The target was a cupin domain-containing protein from a Chloroflexota bacterium.

Target sequence: MPSVRLSDLEPLELIAGVSARIASSENIMLSHVEFDEGCQVPEHRHPNEQCGIVISGRIRFTIAGEEHVVEAGDFFMIPPNEIHSAVAIDGPAVALDIFVPPRSDYLERRNQAFGG

Starting nanobody sequence: QVKLQESGGGLVQPGGSLRLSCASSVPLRGFDYLGWYRQAPGKQRELVAGISSGGSTDYADSVKGRFTISRDDAKNTVFLQMNSLTTEDTAVYYCNAESYYPELAVEYWGQGTQVTVSS

All structures and binding outcomes described here were predicted by computer, and none was measured.

## Variant 1: p.Tyr101Leu

With p.Tyr101Leu, in the binder's CDR3 loop (residues numbered sequentially along each chain), the modelled interface deteriorated relative to the starting design. Tyr101 had lain against target Leu14, Ile15, Val41, Pro42 and His44, and had formed hydrogen bonds with target His44, Arg103 and Tyr106. The leucine variant could not be placed reliably on the target, so its contacts were unknown. Leucine is hydrophobic but has neither a flat ring nor a hydroxyl, which suggested that hydrophobicity alone was insufficient at this site.

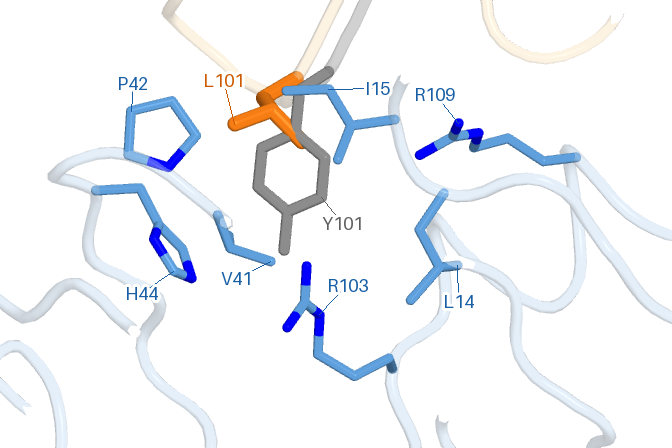
The p.Tyr101Leu substitution, with the old side chain in gray, the new one in orange, and target Leu14, Ile15, Val41, Pro42, His44, Arg103 and Arg109 in blue. In every panel, a dashed line is a polar contact in that particular model; the text follows the consensus of the predictions, so the two can differ.

## Variant 2: p.Ser52Thr

The modelled interface deteriorated when p.Ser52Thr was made in CDR2 of the starting design. Ser52 had made no consistent contact with the target, and the variant yielded no dependable binding arrangement. Threonine adds a methyl group close to the backbone and might have disturbed the loop, but the contacts did not explain the result.

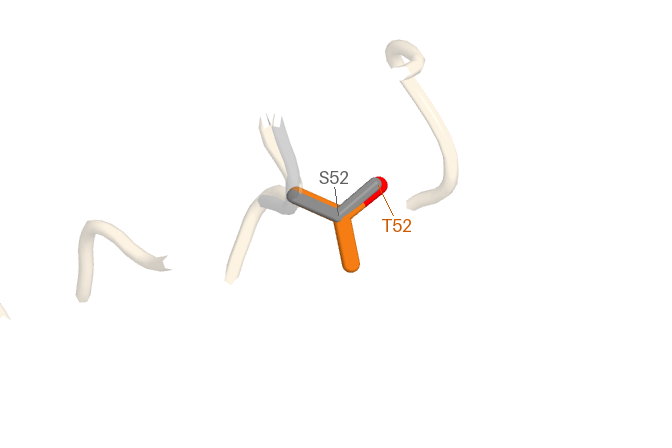
The p.Ser52Thr substitution, with no target residue near enough to be drawn.

## Variant 3: p.Gly30Ala

The CDR1 substitution p.Gly30Ala caused the modelled interface to deteriorate. The backbone of Gly30 had been hydrogen-bonded to the backbone of target Ala16, whereas the position of the alanine variant on the target was uncertain. Glycine allows a close approach and backbone angles that other residues disfavor, so even a methyl group may have interfered with this pairing.

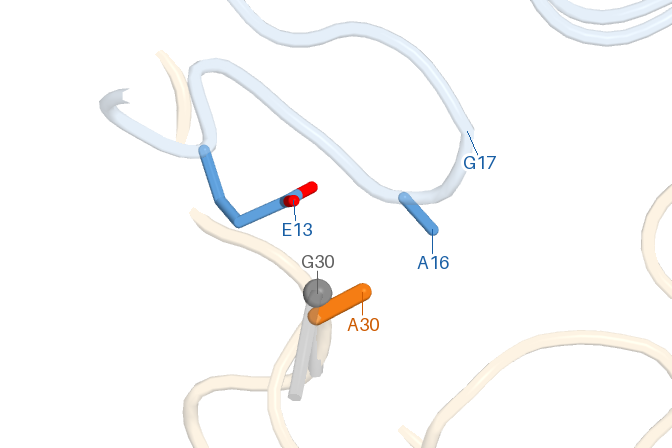
The p.Gly30Ala substitution beside target Glu13, Ala16 and Gly17.

## Variant 4: p.Tyr101Glu

With p.Tyr101Glu in CDR3, the modelled interface deteriorated. Tyrosine had combined nonpolar packing with hydrogen bonding, and no trustworthy complex emerged to show what glutamate did instead. Although glutamate can accept hydrogen bonds, it lacks the ring, and its charge was probably a poor match for target Leu14, Ile15 and Val41.

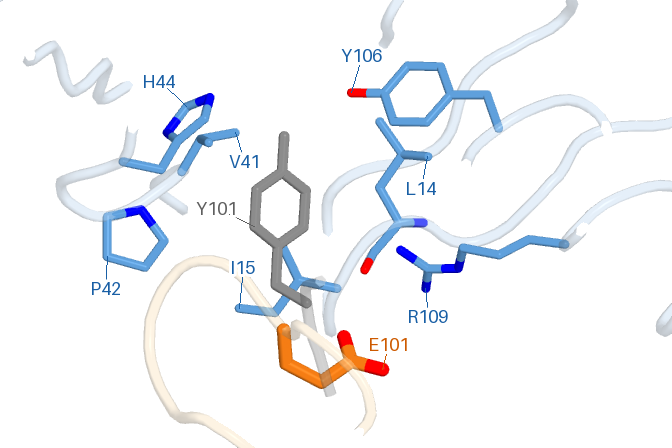
The p.Tyr101Glu substitution among target Leu14, Ile15, Val41, Pro42, His44, Tyr106 and Arg109.

## Variant 5: p.Tyr101Thr

At the same position, p.Tyr101Thr led to a deterioration of the modelled interface. The variant's contacts could not be assigned with confidence. Threonine retains a hydroxyl but carries it near the backbone, presumably too far from target His44, Arg103 and Tyr106 to replace the hydrogen bonds of tyrosine. It also offers much less surface for packing.

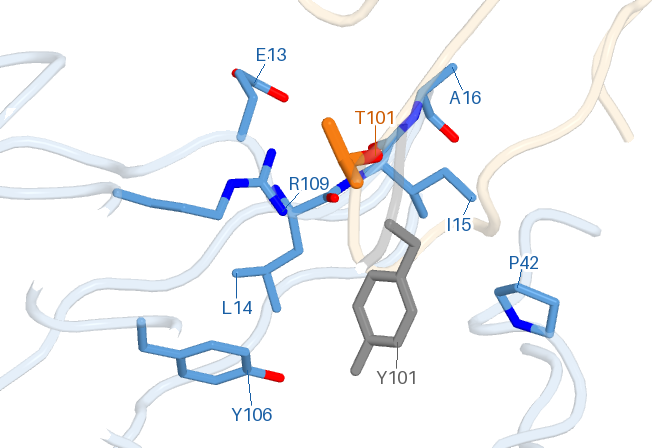
The p.Tyr101Thr variant laid onto the earlier design's pose, with target Glu13, Leu14, Ile15, Ala16, Pro42, Tyr106 and Arg109.

## Variant 6: p.Phe31Leu

The modelled interface deteriorated with p.Phe31Leu in CDR1. Phe31 had rested against target Ala16, and the leucine variant had no well-defined placement. Because both side chains are hydrophobic, the size or flatness of the ring may have mattered, either for covering Ala16 or for supporting the binder's own loop.

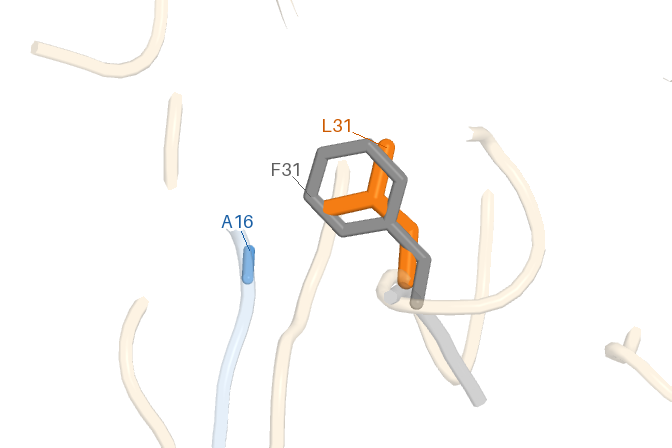
The p.Phe31Leu substitution next to target Ala16.

## Variant 7: p.Val26Ile

After p.Val26Ile, also in CDR1, the modelled interface deteriorated. Val26 had sat against target Gly17, but how the isoleucine variant met the target remained unresolved. A side chain that touches glycine lies directly on the target's backbone, which may have left little room for the extra carbon of isoleucine.

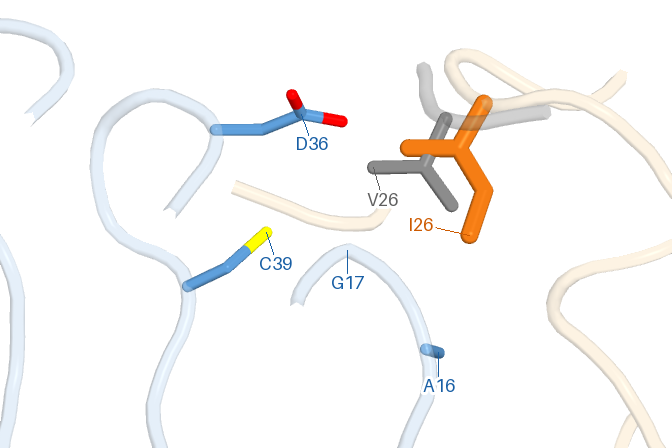
The p.Val26Ile substitution with target Ala16, Gly17, Asp36 and Cys39.

## Variant 8: p.Tyr101Ser

The CDR3 substitution p.Tyr101Ser made the modelled interface deteriorate. No reliable complex was obtained, and serine was probably too short to span the space that tyrosine had filled between target Leu14, Pro42 and His44. Taken with the leucine, glutamate and threonine variants, this suggested a need for a large aromatic side chain, although the roles of the ring and its hydroxyl were not separated.

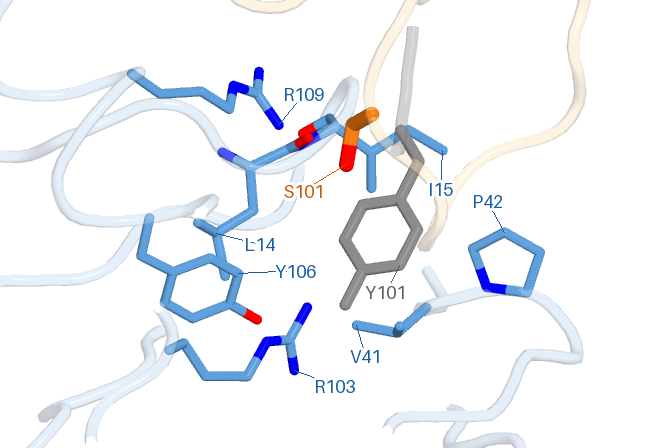
The p.Tyr101Ser variant laid onto the earlier design's pose, with target Leu14, Ile15, Val41, Pro42, Arg103, Tyr106 and Arg109.

## Variant 9: p.Tyr108Phe

With p.Tyr108Phe, at the end of CDR3, the modelled interface deteriorated. Tyr108 had only grazed target Ala16, yet removing its hydroxyl left the binder without a dependable position on the target. So marginal a contact did not account for the outcome.

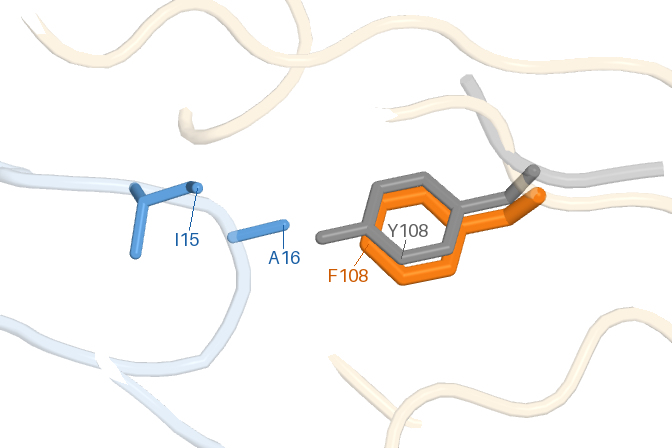
The p.Tyr108Phe substitution near target Ile15 and Ala16.

## Variant 10: p.Gly30Glu

The modelled interface deteriorated on introducing p.Gly30Glu into CDR1. The predicted complex was too uncertain to show whether the backbone hydrogen bond to target Ala16 survived. Repulsion from nearby target Glu13 was possible, but uncharged alanine had also been unfavorable here. Loss of glycine's small size or backbone freedom was therefore the simpler inference.

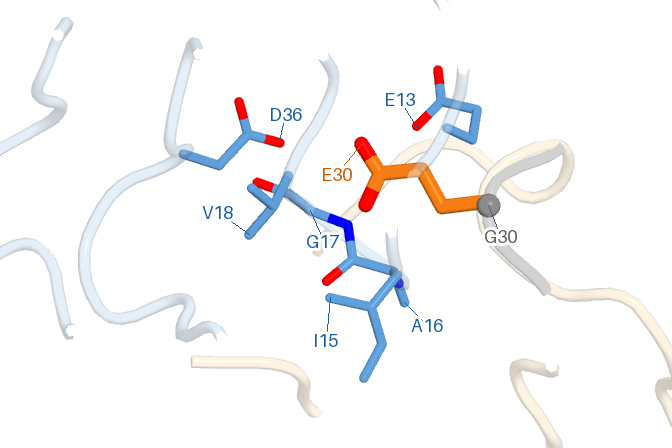
The p.Gly30Glu variant laid onto the earlier design's pose, with target Glu13, Ile15, Ala16, Gly17, Val18 and Asp36.

## Variant 11: p.Glu103Asp

The CDR3 substitution p.Glu103Asp left the modelled interface essentially unchanged. Neither glutamate nor aspartate engaged the target consistently, so shortening the side chain while keeping its charge apparently mattered little. The substitution was not retained, and the starting design remained the running best.

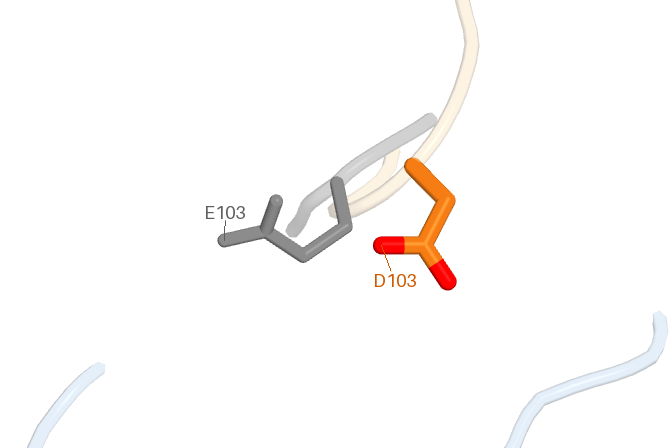
The p.Glu103Asp substitution, with no target residue close enough to appear.

## Variant 12: p.Pro102Met

With p.Pro102Met in CDR3, the modelled interface improved greatly. Pro102 had contacted target Asp105, whereas Met102 lay against target His44. The binder's neighboring Tyr101 gained packing against target Tyr106 and lost its hydrogen bond to His44.

The long, flexible side chain of methionine carries a polarizable sulfur that suits an aromatic ring such as that of histidine. Removing proline also frees the backbone, which may have let Tyr101 settle differently. Either effect could have contributed, and this variant became the running best.

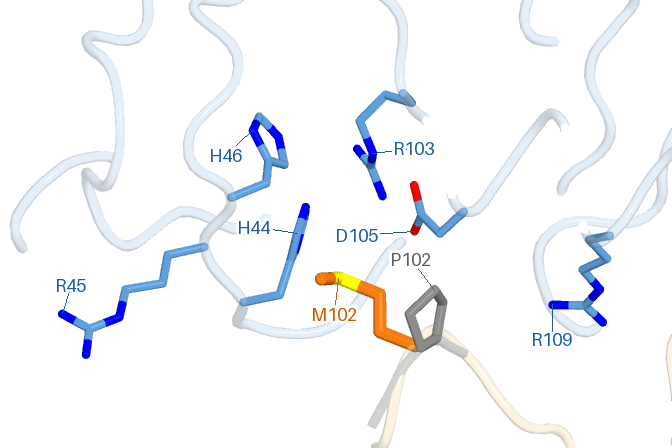
The p.Pro102Met substitution with target His44, Arg45, His46, Arg103, Asp105 and Arg109.

## Variant 13: p.Leu104Ile

The modelled interface improved when p.Leu104Ile was added to CDR3 of the running best. Leu104 had touched target Pro42, and Ile104 kept that contact while also reaching target His44. Elsewhere, a backbone hydrogen bond between binder Gln1 and target Gly38 was lost. The two side chains are equal in size but branch at different carbons, so the gain probably reflected a better fit of shape. The substitution was carried forward with Met102.

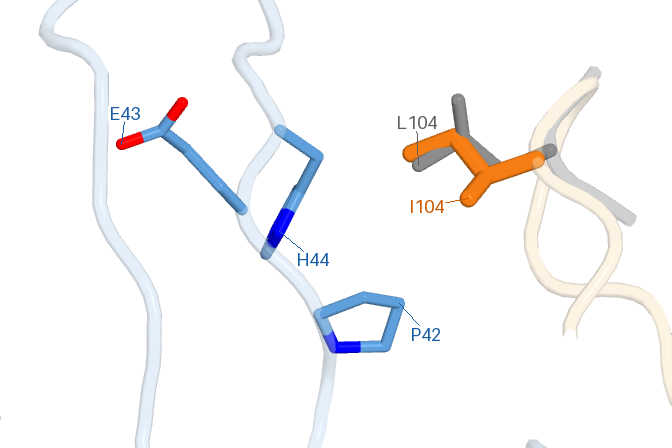
The p.Leu104Ile substitution beside target Pro42, Glu43 and His44.

## Variant 14: p.Tyr100Arg

The CDR3 substitution p.Tyr100Arg improved the modelled interface. Tyr100 had formed a hydrogen bond through its backbone to target Arg109, while Arg100 only brushed target Leu14 and Arg109. The adjacent binder residue, Ser99, gained packing against target Ala16.

Arginine's own contacts did not explain the gain, and it formed no salt bridge. A small adjustment of the loop that brought Ser99 closer to the target was one possible cause. Arg100 joined Met102 and Ile104 in the running best.

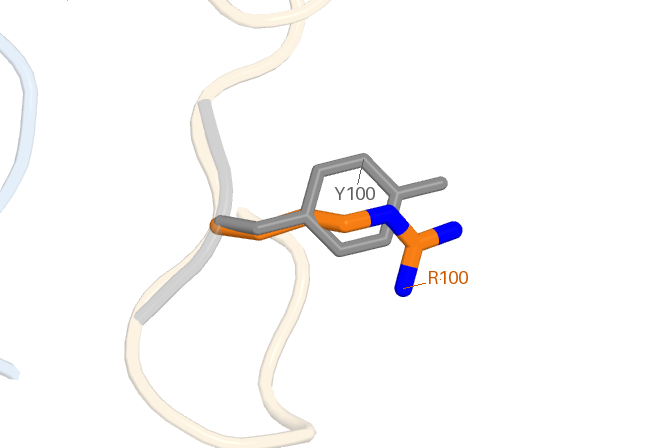
The p.Tyr100Arg substitution, with no target residue within drawing distance.

## Variant 15: p.Ser99Asn

With p.Ser99Asn in CDR3, the modelled interface deteriorated relative to the running best. Ser99 had fitted against target Ile15 and Ala16 and hydrogen-bonded to the Ala16 backbone. Asn99 preserved the hydrogen bond and the Ile15 contact but no longer packed against Ala16, and binder Tyr101 and Val106 both lost their contact with Ile15. The bulkier amide may have held the loop away from this part of the target. Serine was kept.

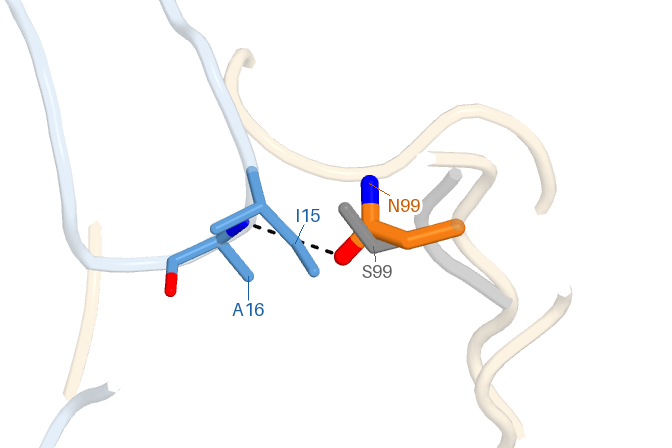
The p.Ser99Asn substitution next to target Ile15 and Ala16.

## Variant 16: p.Met102Pro

When p.Met102Pro restored the original CDR3 residue, the modelled interface deteriorated sharply. The contact between methionine and target His44 disappeared, and proline made only glancing contact with target Arg103, Asp105 and Arg109. This mirrored the earlier gain and indicated that methionine still mattered with Arg100 and Ile104 present. The reversion was discarded.

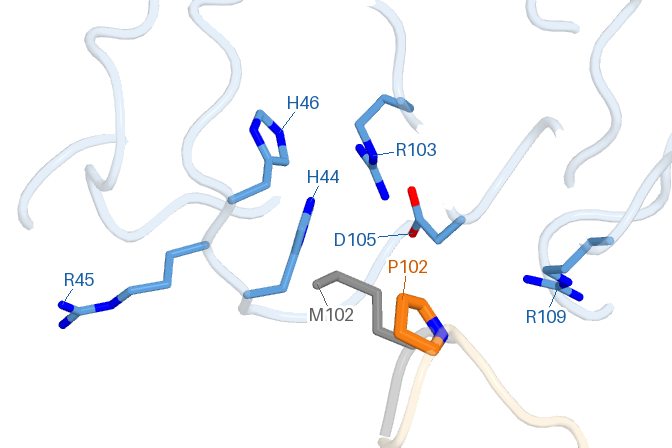
The p.Met102Pro substitution with target His44, Arg45, His46, Arg103, Asp105 and Arg109.

## Final design and target preferences

The best design overall was variant 14, carrying p.Tyr100Arg/p.Pro102Met/p.Leu104Ile. Its modelled interface was greatly improved over that of the starting design and was predicted with confidence.

Final nanobody sequence: QVKLQESGGGLVQPGGSLRLSCASSVPLRGFDYLGWYRQAPGKQRELVAGISSGGSTDYADSVKGRFTISRDDAKNTVFLQMNSLTTEDTAVYYCNAESRYMEIAVEYWGQGTQVTVSS

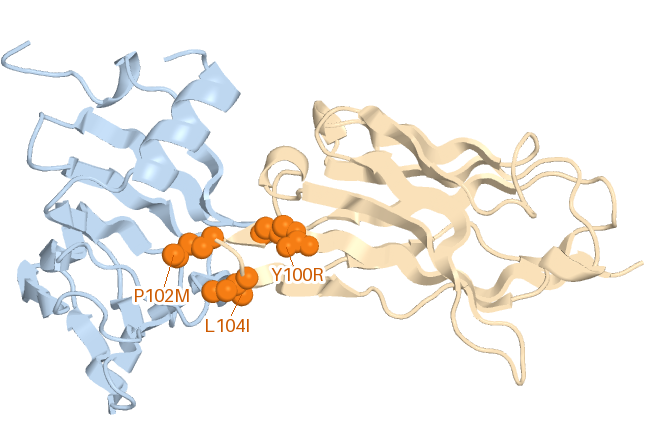
The whole final complex, with the target in pale blue, the binder in pale orange, and the side chains that differ from the start (Arg100, Met102 and Ile104) as orange spheres.

The predictions favored a CDR3 built around Tyr101, which contacted target Leu14, Ile15, Val41, Pro42, His44 and Tyr106 and hydrogen-bonded to target Arg103 and Tyr106. Beside it, they favored hydrophobic side chains covering target His44 and Pro42, with methionine strongly preferred to proline at binder position 102 and isoleucine preferred to leucine at 104. Arginine was preferred to tyrosine at 100, perhaps indirectly.

Around target Ile15, Ala16 and Gly17, the predictions favored a close fit from binder Val26, Gly30 and Ser99, together with the ring of Phe31. The final interface also included contacts whose binder residues were never varied: a salt bridge from Arg29 to target Glu13, a backbone hydrogen bond from Gln1 to target Glu37, Val2 against target Ala16, and Val106 against target Ile15 and Pro42.

The predictions disfavored smaller, nonaromatic residues at binder positions 31 and 101, added bulk at 26, 30 and 99, and proline at 102. They also favored leaving Ser52 and Tyr108 in place, since even conservative substitutions there were unfavorable despite little or no contact with the target.